# Design review: a helical minibinder against a Gimesia aquarii cupin

The binder covers a β-sheet face of a cupin domain protein from Gimesia aquarii. Aromatic and aliphatic side chains lie across these strands, with polar and charged residues around them and short loops at the margins.

Target sequence, possibly one domain of the protein: MAEESESLKDASHLYEVECTQYHAERPGFRIIELQISPTQSVPWHFHNHIQDAFYVIEGTLKIFLQDPKEEVILAPGNTYSVRPHRPHLVTNAGKTSATFLVLQGIGEYDFVPLGSNEE

Starting binder, 67 residues: MSDELKKLLKKLEKLSPKFAKIIKKAIESEGDEEFFVEFLKNLFEVVKNPKEFDKIFDKVFKRAEKR

A model of the two together, with the target as the first chain:
């Protein structure tokens, strides 16, 4: 009955992307590739245990962050790291698809949309 | 920079000079060395040999690289 809520481990039911690929996945550690269109985004969220390290392969990302407030623009080859509990919103700042890696770890994976973890 | 981080970066450089350069720049800009130490340790736990490392990054660059 709750199949529409899907796997909450990566919260894919909360947002749409063009592509998702897992290049490596182990307990507490993931290398994931995302591709988003100019109108797609990974909504405001944080993680309780893991950090994200973003690396842009193609296109341009704009990441909005809180605690403290920050906005960063990442061109291909740029990186940015987001600590646990730091809310962030990942958007496409360009006119074409943006492809990027998210290096995730170390710890139990979760995805907490602003509010609380519904699990 | 800690000795452990330097050792991990040298190991990464042997496997992927490009990725090592990227990580070095991120460390320099953000100053979050403890995260990168832990991340690299776990990366090498997941990718235990150069062939496996190449497969991951070769596919990534082939699909997304438009240089």
């Amino acid at each position: 009955m709750a199949e529409e809520s899907e796997s909450l481990k990566d919260a894919s039911h909360l947002y749409e992307v063009e592509c998702t690929q897992y290049h490596a996945e182990r307990p507490g550690f993931r290398i994931i590739e995302l591709q988003i269109s100019p109108t797609q985004s990974v909504p405001w969220h944080f993680h309780n245990h893991i950090q994200d390290a973003f690396y842009v392969i193609e296109g341009t990302l704009k990441i909005f962050l809180q605690d403290p407030k920050e906005e960063v623009i990442l061109a291909p080859g740029n990186t940015y790291s987001v600590r646990p509990h730091r809310p962030h919103l990942v958007t496409n700042a360009g006119k074409t698809s943006a492809t990027f890696l998210v290096l995730q770890g170390i710890g139990e994976y979760d995805f907490v949309p602003l509010g609380s973890n519904e699990e | 920079m800690s000795d452990e981080l330097k050792k991990l970066l040298k190991k990464l450089e042997k496997l992927s000079p490009k990725f090592a350069k990227i990580i070095k720049k991120a460390i320099e800009s953000e100053g979050d060395e403890e995260f990168f130490v832990e991340f690299l340790k776990n990366l090498f736990e997941v990718v235990k040999n150069p062939k496996e490392f190449d497969k991951i990054f070769d596919k990534v660059f082939k699909r997304a690289e438009k240089r």

The binder meets this face with helices 2, 3 and 4. All structures and binding effects here are predictions from computed interfaces, not measurements. Target residues are always labelled as such, and the rest belong to the binder. Each mutant is made from, and compared with, the best design so far.

## A26->F

A26->F makes the modelled interaction stronger and is carried forward. On helix 2, A26 only grazes target T79, whereas F26 lies against target A53, F54, Y55, T79 and L103. The ring probably fills a largely hydrophobic space that a methyl group leaves open. Nearby, E30 gains hydrogen bonds to target S81 and the backbone of target Y80. F19 also reaches target I31, while A64 leaves target I57.

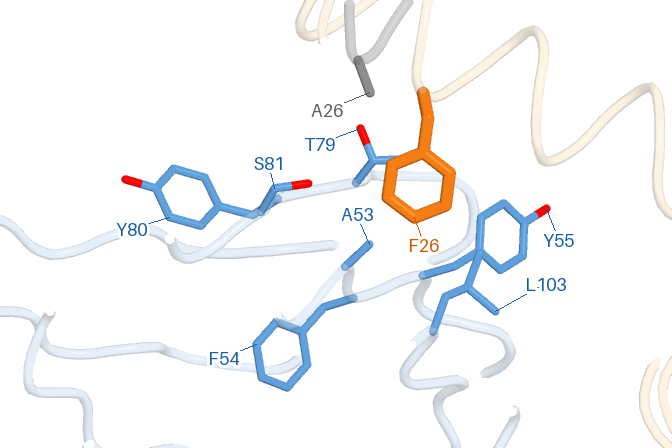
A26->F, with the old side chain in gray, the new one in orange, and target residues including A53, Y55, T79 and L103 in blue. Throughout, dashed lines are the polar contacts of just the one model drawn; a bond that most other predictions lack is treated as absent in the text.

## I22->F + F35->R + R63->N

This mutant ranks far worse and is dropped. It cannot be placed reliably on the target, so only the old contacts are known. I22 rests on target Y55, F35 on target Q51 and G105, and R63 forms a hydrogen bond to target Q21 and a salt bridge with target E33. Crowding at 22, a partly buried charge at 35 or the missing charge at 63 could each contribute.

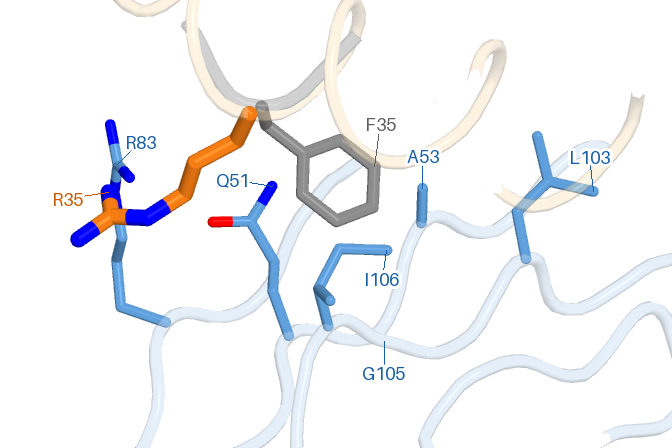
F35->R near target Q51, G105 and I106, with the mutant laid onto the earlier pose.

## E45->Q + I56->V + R67->E

These edits are predicted to be tolerated, but bring no gain and are not kept. Q45 replaces a salt bridge to target R26 with a hydrogen bond. V56 still touches target H23, though without the backbone hydrogen bond, and V60 loses its contact there. Reversing the charge at 67 removes a salt bridge with target E58. Neither salt bridge appears essential.

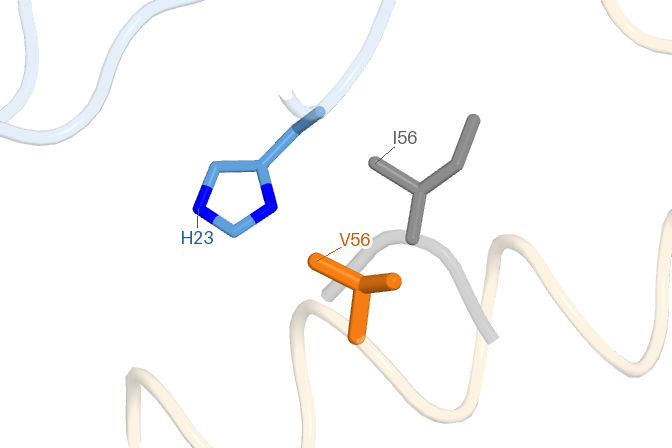
I56->V beside target H23.

## E30->G + D32->N + F36->Y

The combination underperforms in silico and is set aside. E30, on helix 2, lies along target T79, Y80 and S81 and makes several hydrogen bonds to that strand, whereas glycine keeps no stable contact. N32 loses the loop's hydrogen bond to target Q51. Y36 adds hydrogen bonds to target Q51 and S81, but these apparently do not make up for the losses.

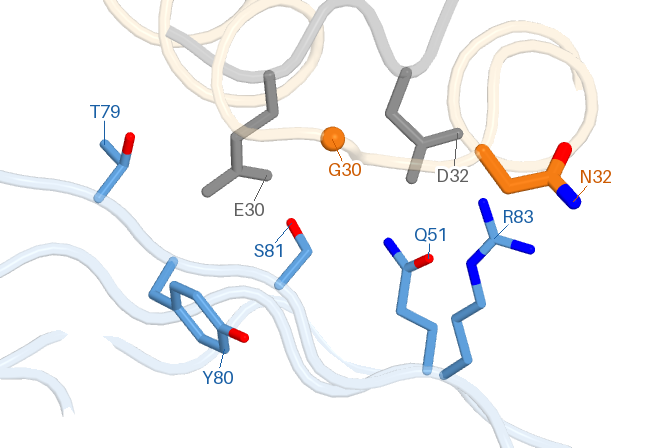
E30->G and D32->N near target Q51, T79, Y80 and S81.

## F26->L + E38->Y + I56->D

With these edits the modelled interaction gets weaker, and none is retained. L26 still meets target A53 and T79 but no longer reaches target F54, Y55 or L103. D56 all but loses target H23, while Y38 settles against target I106. The smaller footprint at 26 is a plausible cause, though the new charge at 56 may share the blame.

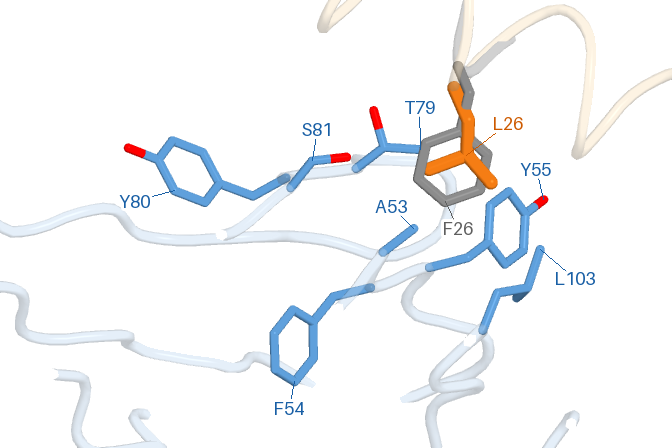
F26->L among target A53, F54, Y55, T79 and L103.

## E38->Q

E38->Q ranks about the same, so the best design so far stands. Both side chains only brush target I106 from helix 3, and F19 loosens its contact with target L103. The negative charge at 38 seems to contribute little.

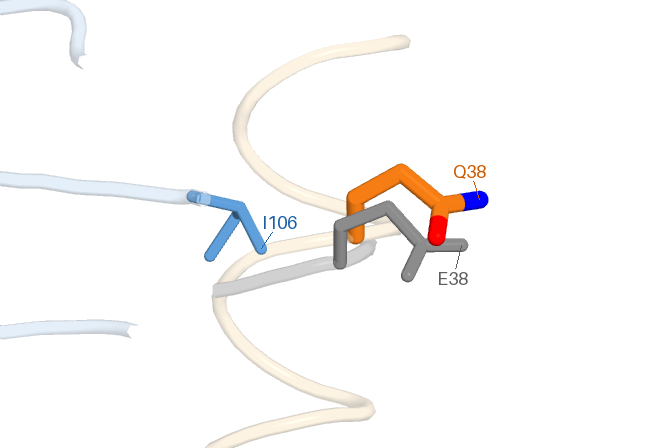
E38->Q beside target I106.

## L43->V + V60->A

This pair outperforms the best design so far in silico, and both edits are kept. V43 preserves the contact with target F29, while A60 keeps target H23 but gives up target I57 and L101. Along helix 3, F35 and E38 gain target I106 and F39 gains target G105, although F19, F39 and N42 each lose a contact. Smaller side chains may let the helices settle differently on the sheet, but neither edit can be credited alone.

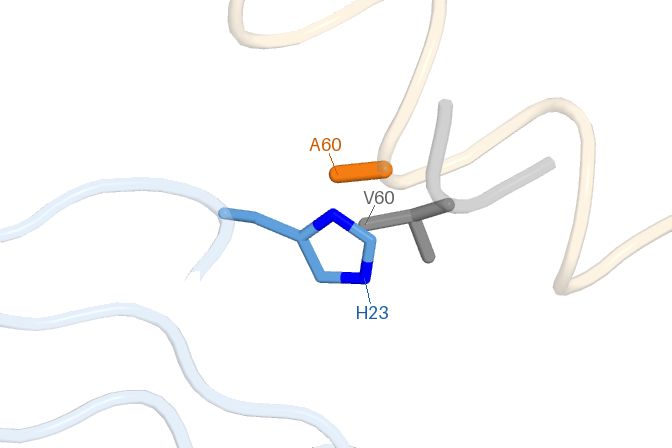
V60->A beside target H23, with the old binder laid onto the new pose.

## F26->N + I56->T + K59->Y

These edits are predicted to be severely damaging and are discarded. N26 forms hydrogen bonds to target T79 and S81 but abandons target A53, F54, Y55 and L103, and E30 loses much of its hydrogen bonding. On helix 4, T56 rests on target H23, and Y59 loses the lysine's faint contacts. The likeliest explanation is that a small amide cannot stand in for a ring on a hydrophobic patch.

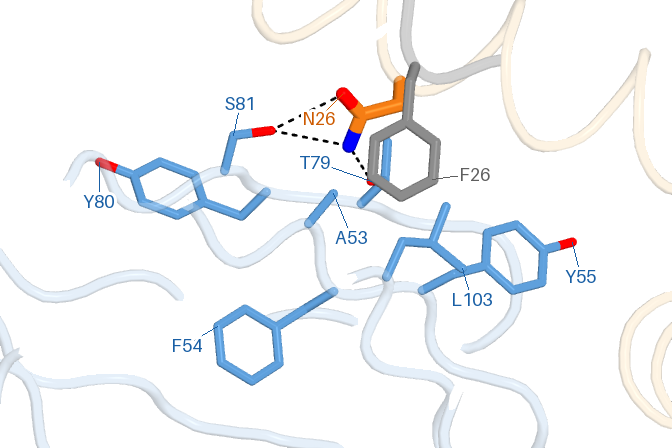
F26->N among target A53, Y55, T79, S81 and L103.

## F35->E + V43->I

The modelled interaction becomes much weaker, and the mutant is dropped with no dependable pose. Beforehand, F35 covers target Q51, G105 and I106, and V43 meets target F29. Since both leucine and valine fit at 43, the carboxylate replacing the ring at 35 is the stronger suspect.

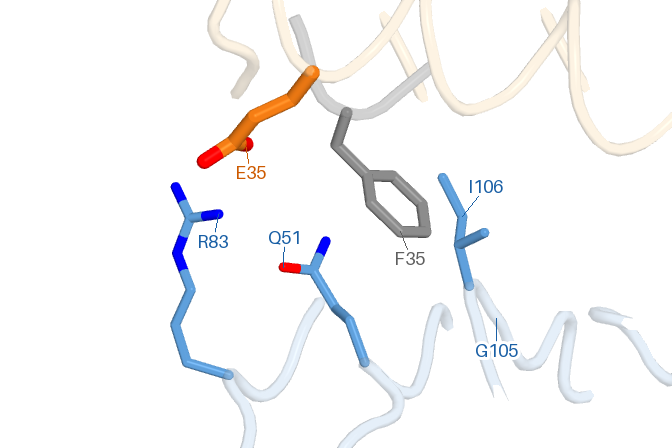
F35->E near target Q51, R83, G105 and I106, with the mutant laid onto the earlier pose.

## F19->E + F61->L

This pair also ranks far worse and is not kept. F19 lies at the fringe of target I31 and L103, and F61 sits against target L101, but the mutant's placement is too uncertain to give new contacts. Such modest contacts hardly explain so large a fall. The rings may also support the binder's own core, where glutamate would fit poorly.

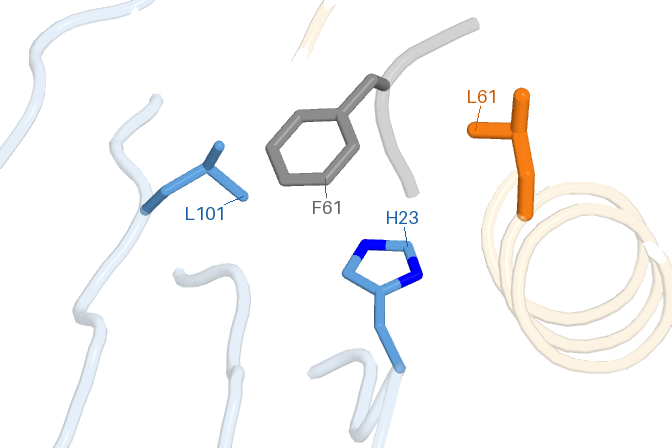
F61->L near target H23 and L101, with the mutant laid onto the earlier pose.

## E52->A

E52->A is predicted to be damaging, so glutamate stays. The edit removes a salt bridge from helix 4 to target R26, and alanine makes no lasting contact. N42 picks up a hydrogen bond to that arginine, but E30 loses some of its bonds and F35 leaves target I106. The charge pair may help position the whole binder.

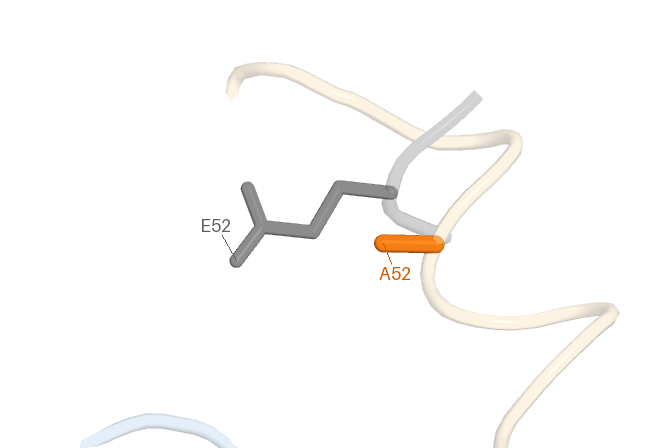
E52->A, with the old binder laid onto the new pose and no target residue close enough to draw.

## I23->L + F26->L + R63->K

The mutant underperforms by a wide margin in silico and is set aside. L26 again loses target F54, Y55 and L103, and E30 sheds hydrogen bonds. K63 keeps the positive charge but rests on target I57 instead of bonding to target Q21 and E33. Position 23 only skims target L103 either way. Losses at 26 and 63 probably add up, despite new packing along helix 4.

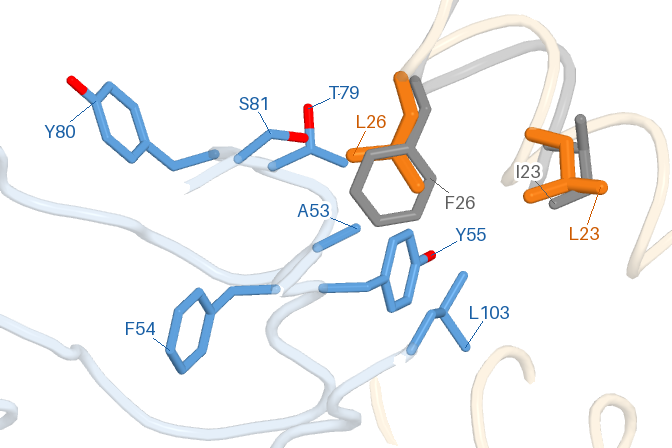
F26->L and I23->L near target A53, F54, Y55, T79 and L103.

## F19->R + I22->V + R63->E

Together these edits rank far worse and are discarded, and no reliable pose emerges. E63 puts a negative charge where arginine pairs with target E33, so repulsion is plausible. R19 brings a charge near the nonpolar target I31 and L103, and V22 shortens the side chain that meets target Y55. Their effects cannot be separated.

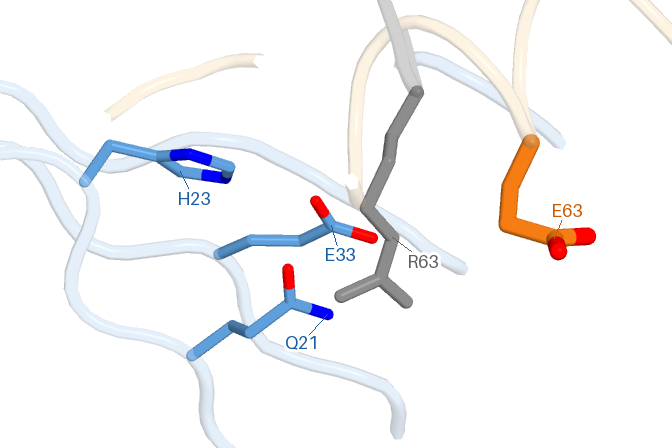
R63->E near target Q21, H23 and E33.

## E30->M

E30->M weakens the modelled interaction and is not adopted. Methionine still lies against target Y80 and S81, but it loses target T79 and all of glutamate's hydrogen bonds to the strand. This single edit suggests that position 30 needs hydrogen bonding as well as reach, consistent with the earlier glycine mutant.

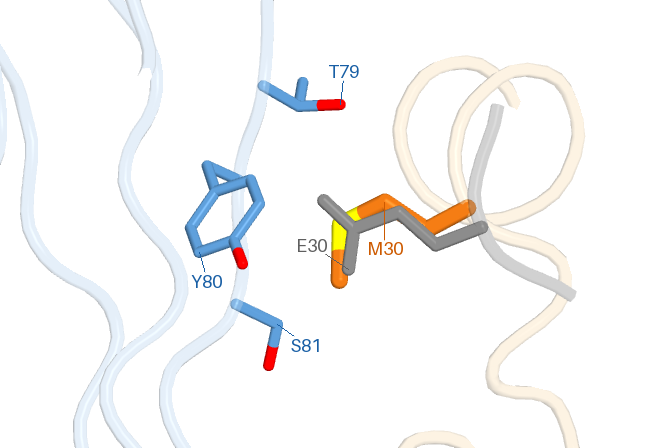
E30->M beside target T79, Y80 and S81.

## F39->Y + D58->E + R67->Q

This set is predicted to be advantageous, and all three edits are carried forward. Y39 keeps the ring's contacts with target F29, L103, G105 and I106, adds target Q104, and forms a hydrogen bond to the backbone of target R30. Where R67 has no stable partner, Q67 bonds to the backbone of target I57 and touches target I57 and P76. Position 58 has no steady contact before or after. The new backbone bonds are a likely source of the gain, though no edit is tested alone.

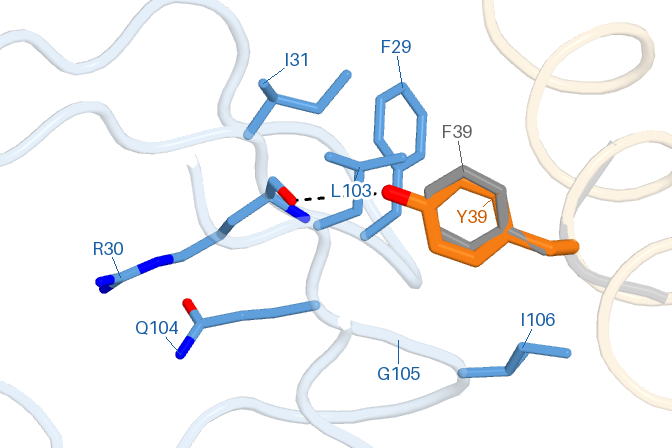
F39->Y among target F29, R30, L103, Q104, G105 and I106.

## V37->A

V37->A ranks better and is kept. Neither residue at this helix 3 position holds a contact with the target, so direct contacts do not explain the result. The neighbouring F36 now rests on target A53, which suggests a small adjustment within the binder.

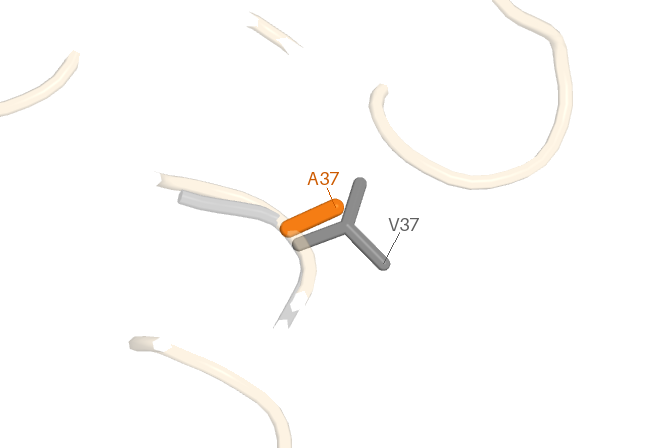
V37->A, with no target residue close enough to draw.

## A26->F + V37->A + F39->Y + L43->V + D58->E + V60->A + R67->Q

The overall best design carries these seven edits. It ranks far better than the start, and its interface is predicted with confidence.

Final binder: MSDELKKLLKKLEKLSPKFAKIIKKFIESEGDEEFFAEYLKNVFEVVKNPKEFDKIFEKAFKRAEKQ

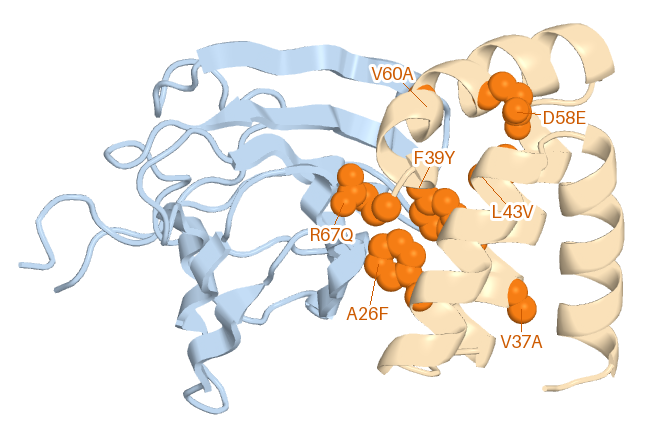
The final complex, with the target in pale blue, the binder in pale orange and side chains that differ from the start as orange spheres.

## What this target wants from a binder

The predictions favor aromatic cover over the hydrophobic part of the sheet. The clearest case is phenylalanine at 26, spanning target A53, F54, Y55, T79 and L103. Tyrosine at 39 combines similar packing with a bond to the backbone of target R30. F19, F35 and F61 also look worth keeping, although their evidence, like that for Y39, comes from combined edits.

Around these rings, the models favor specific polar partners: E30 for the strand from target T79 to S81, E52 for target R26 and, less certainly, R63 for target E33 and Q67 for the backbone of target I57. Smaller nonpolar side chains are preferred at 37 and, as a pair, at 43 and 60. The charges at 38 and 45 appear dispensable.

The predictions argue against shrinking F26 or making it polar, removing the carboxylate at 30 or 52, placing a charge at 19 or 35, and replacing R63, even with lysine. New hydrogen bonds do not seem to compensate when the aromatic packing or the E30 network is lost.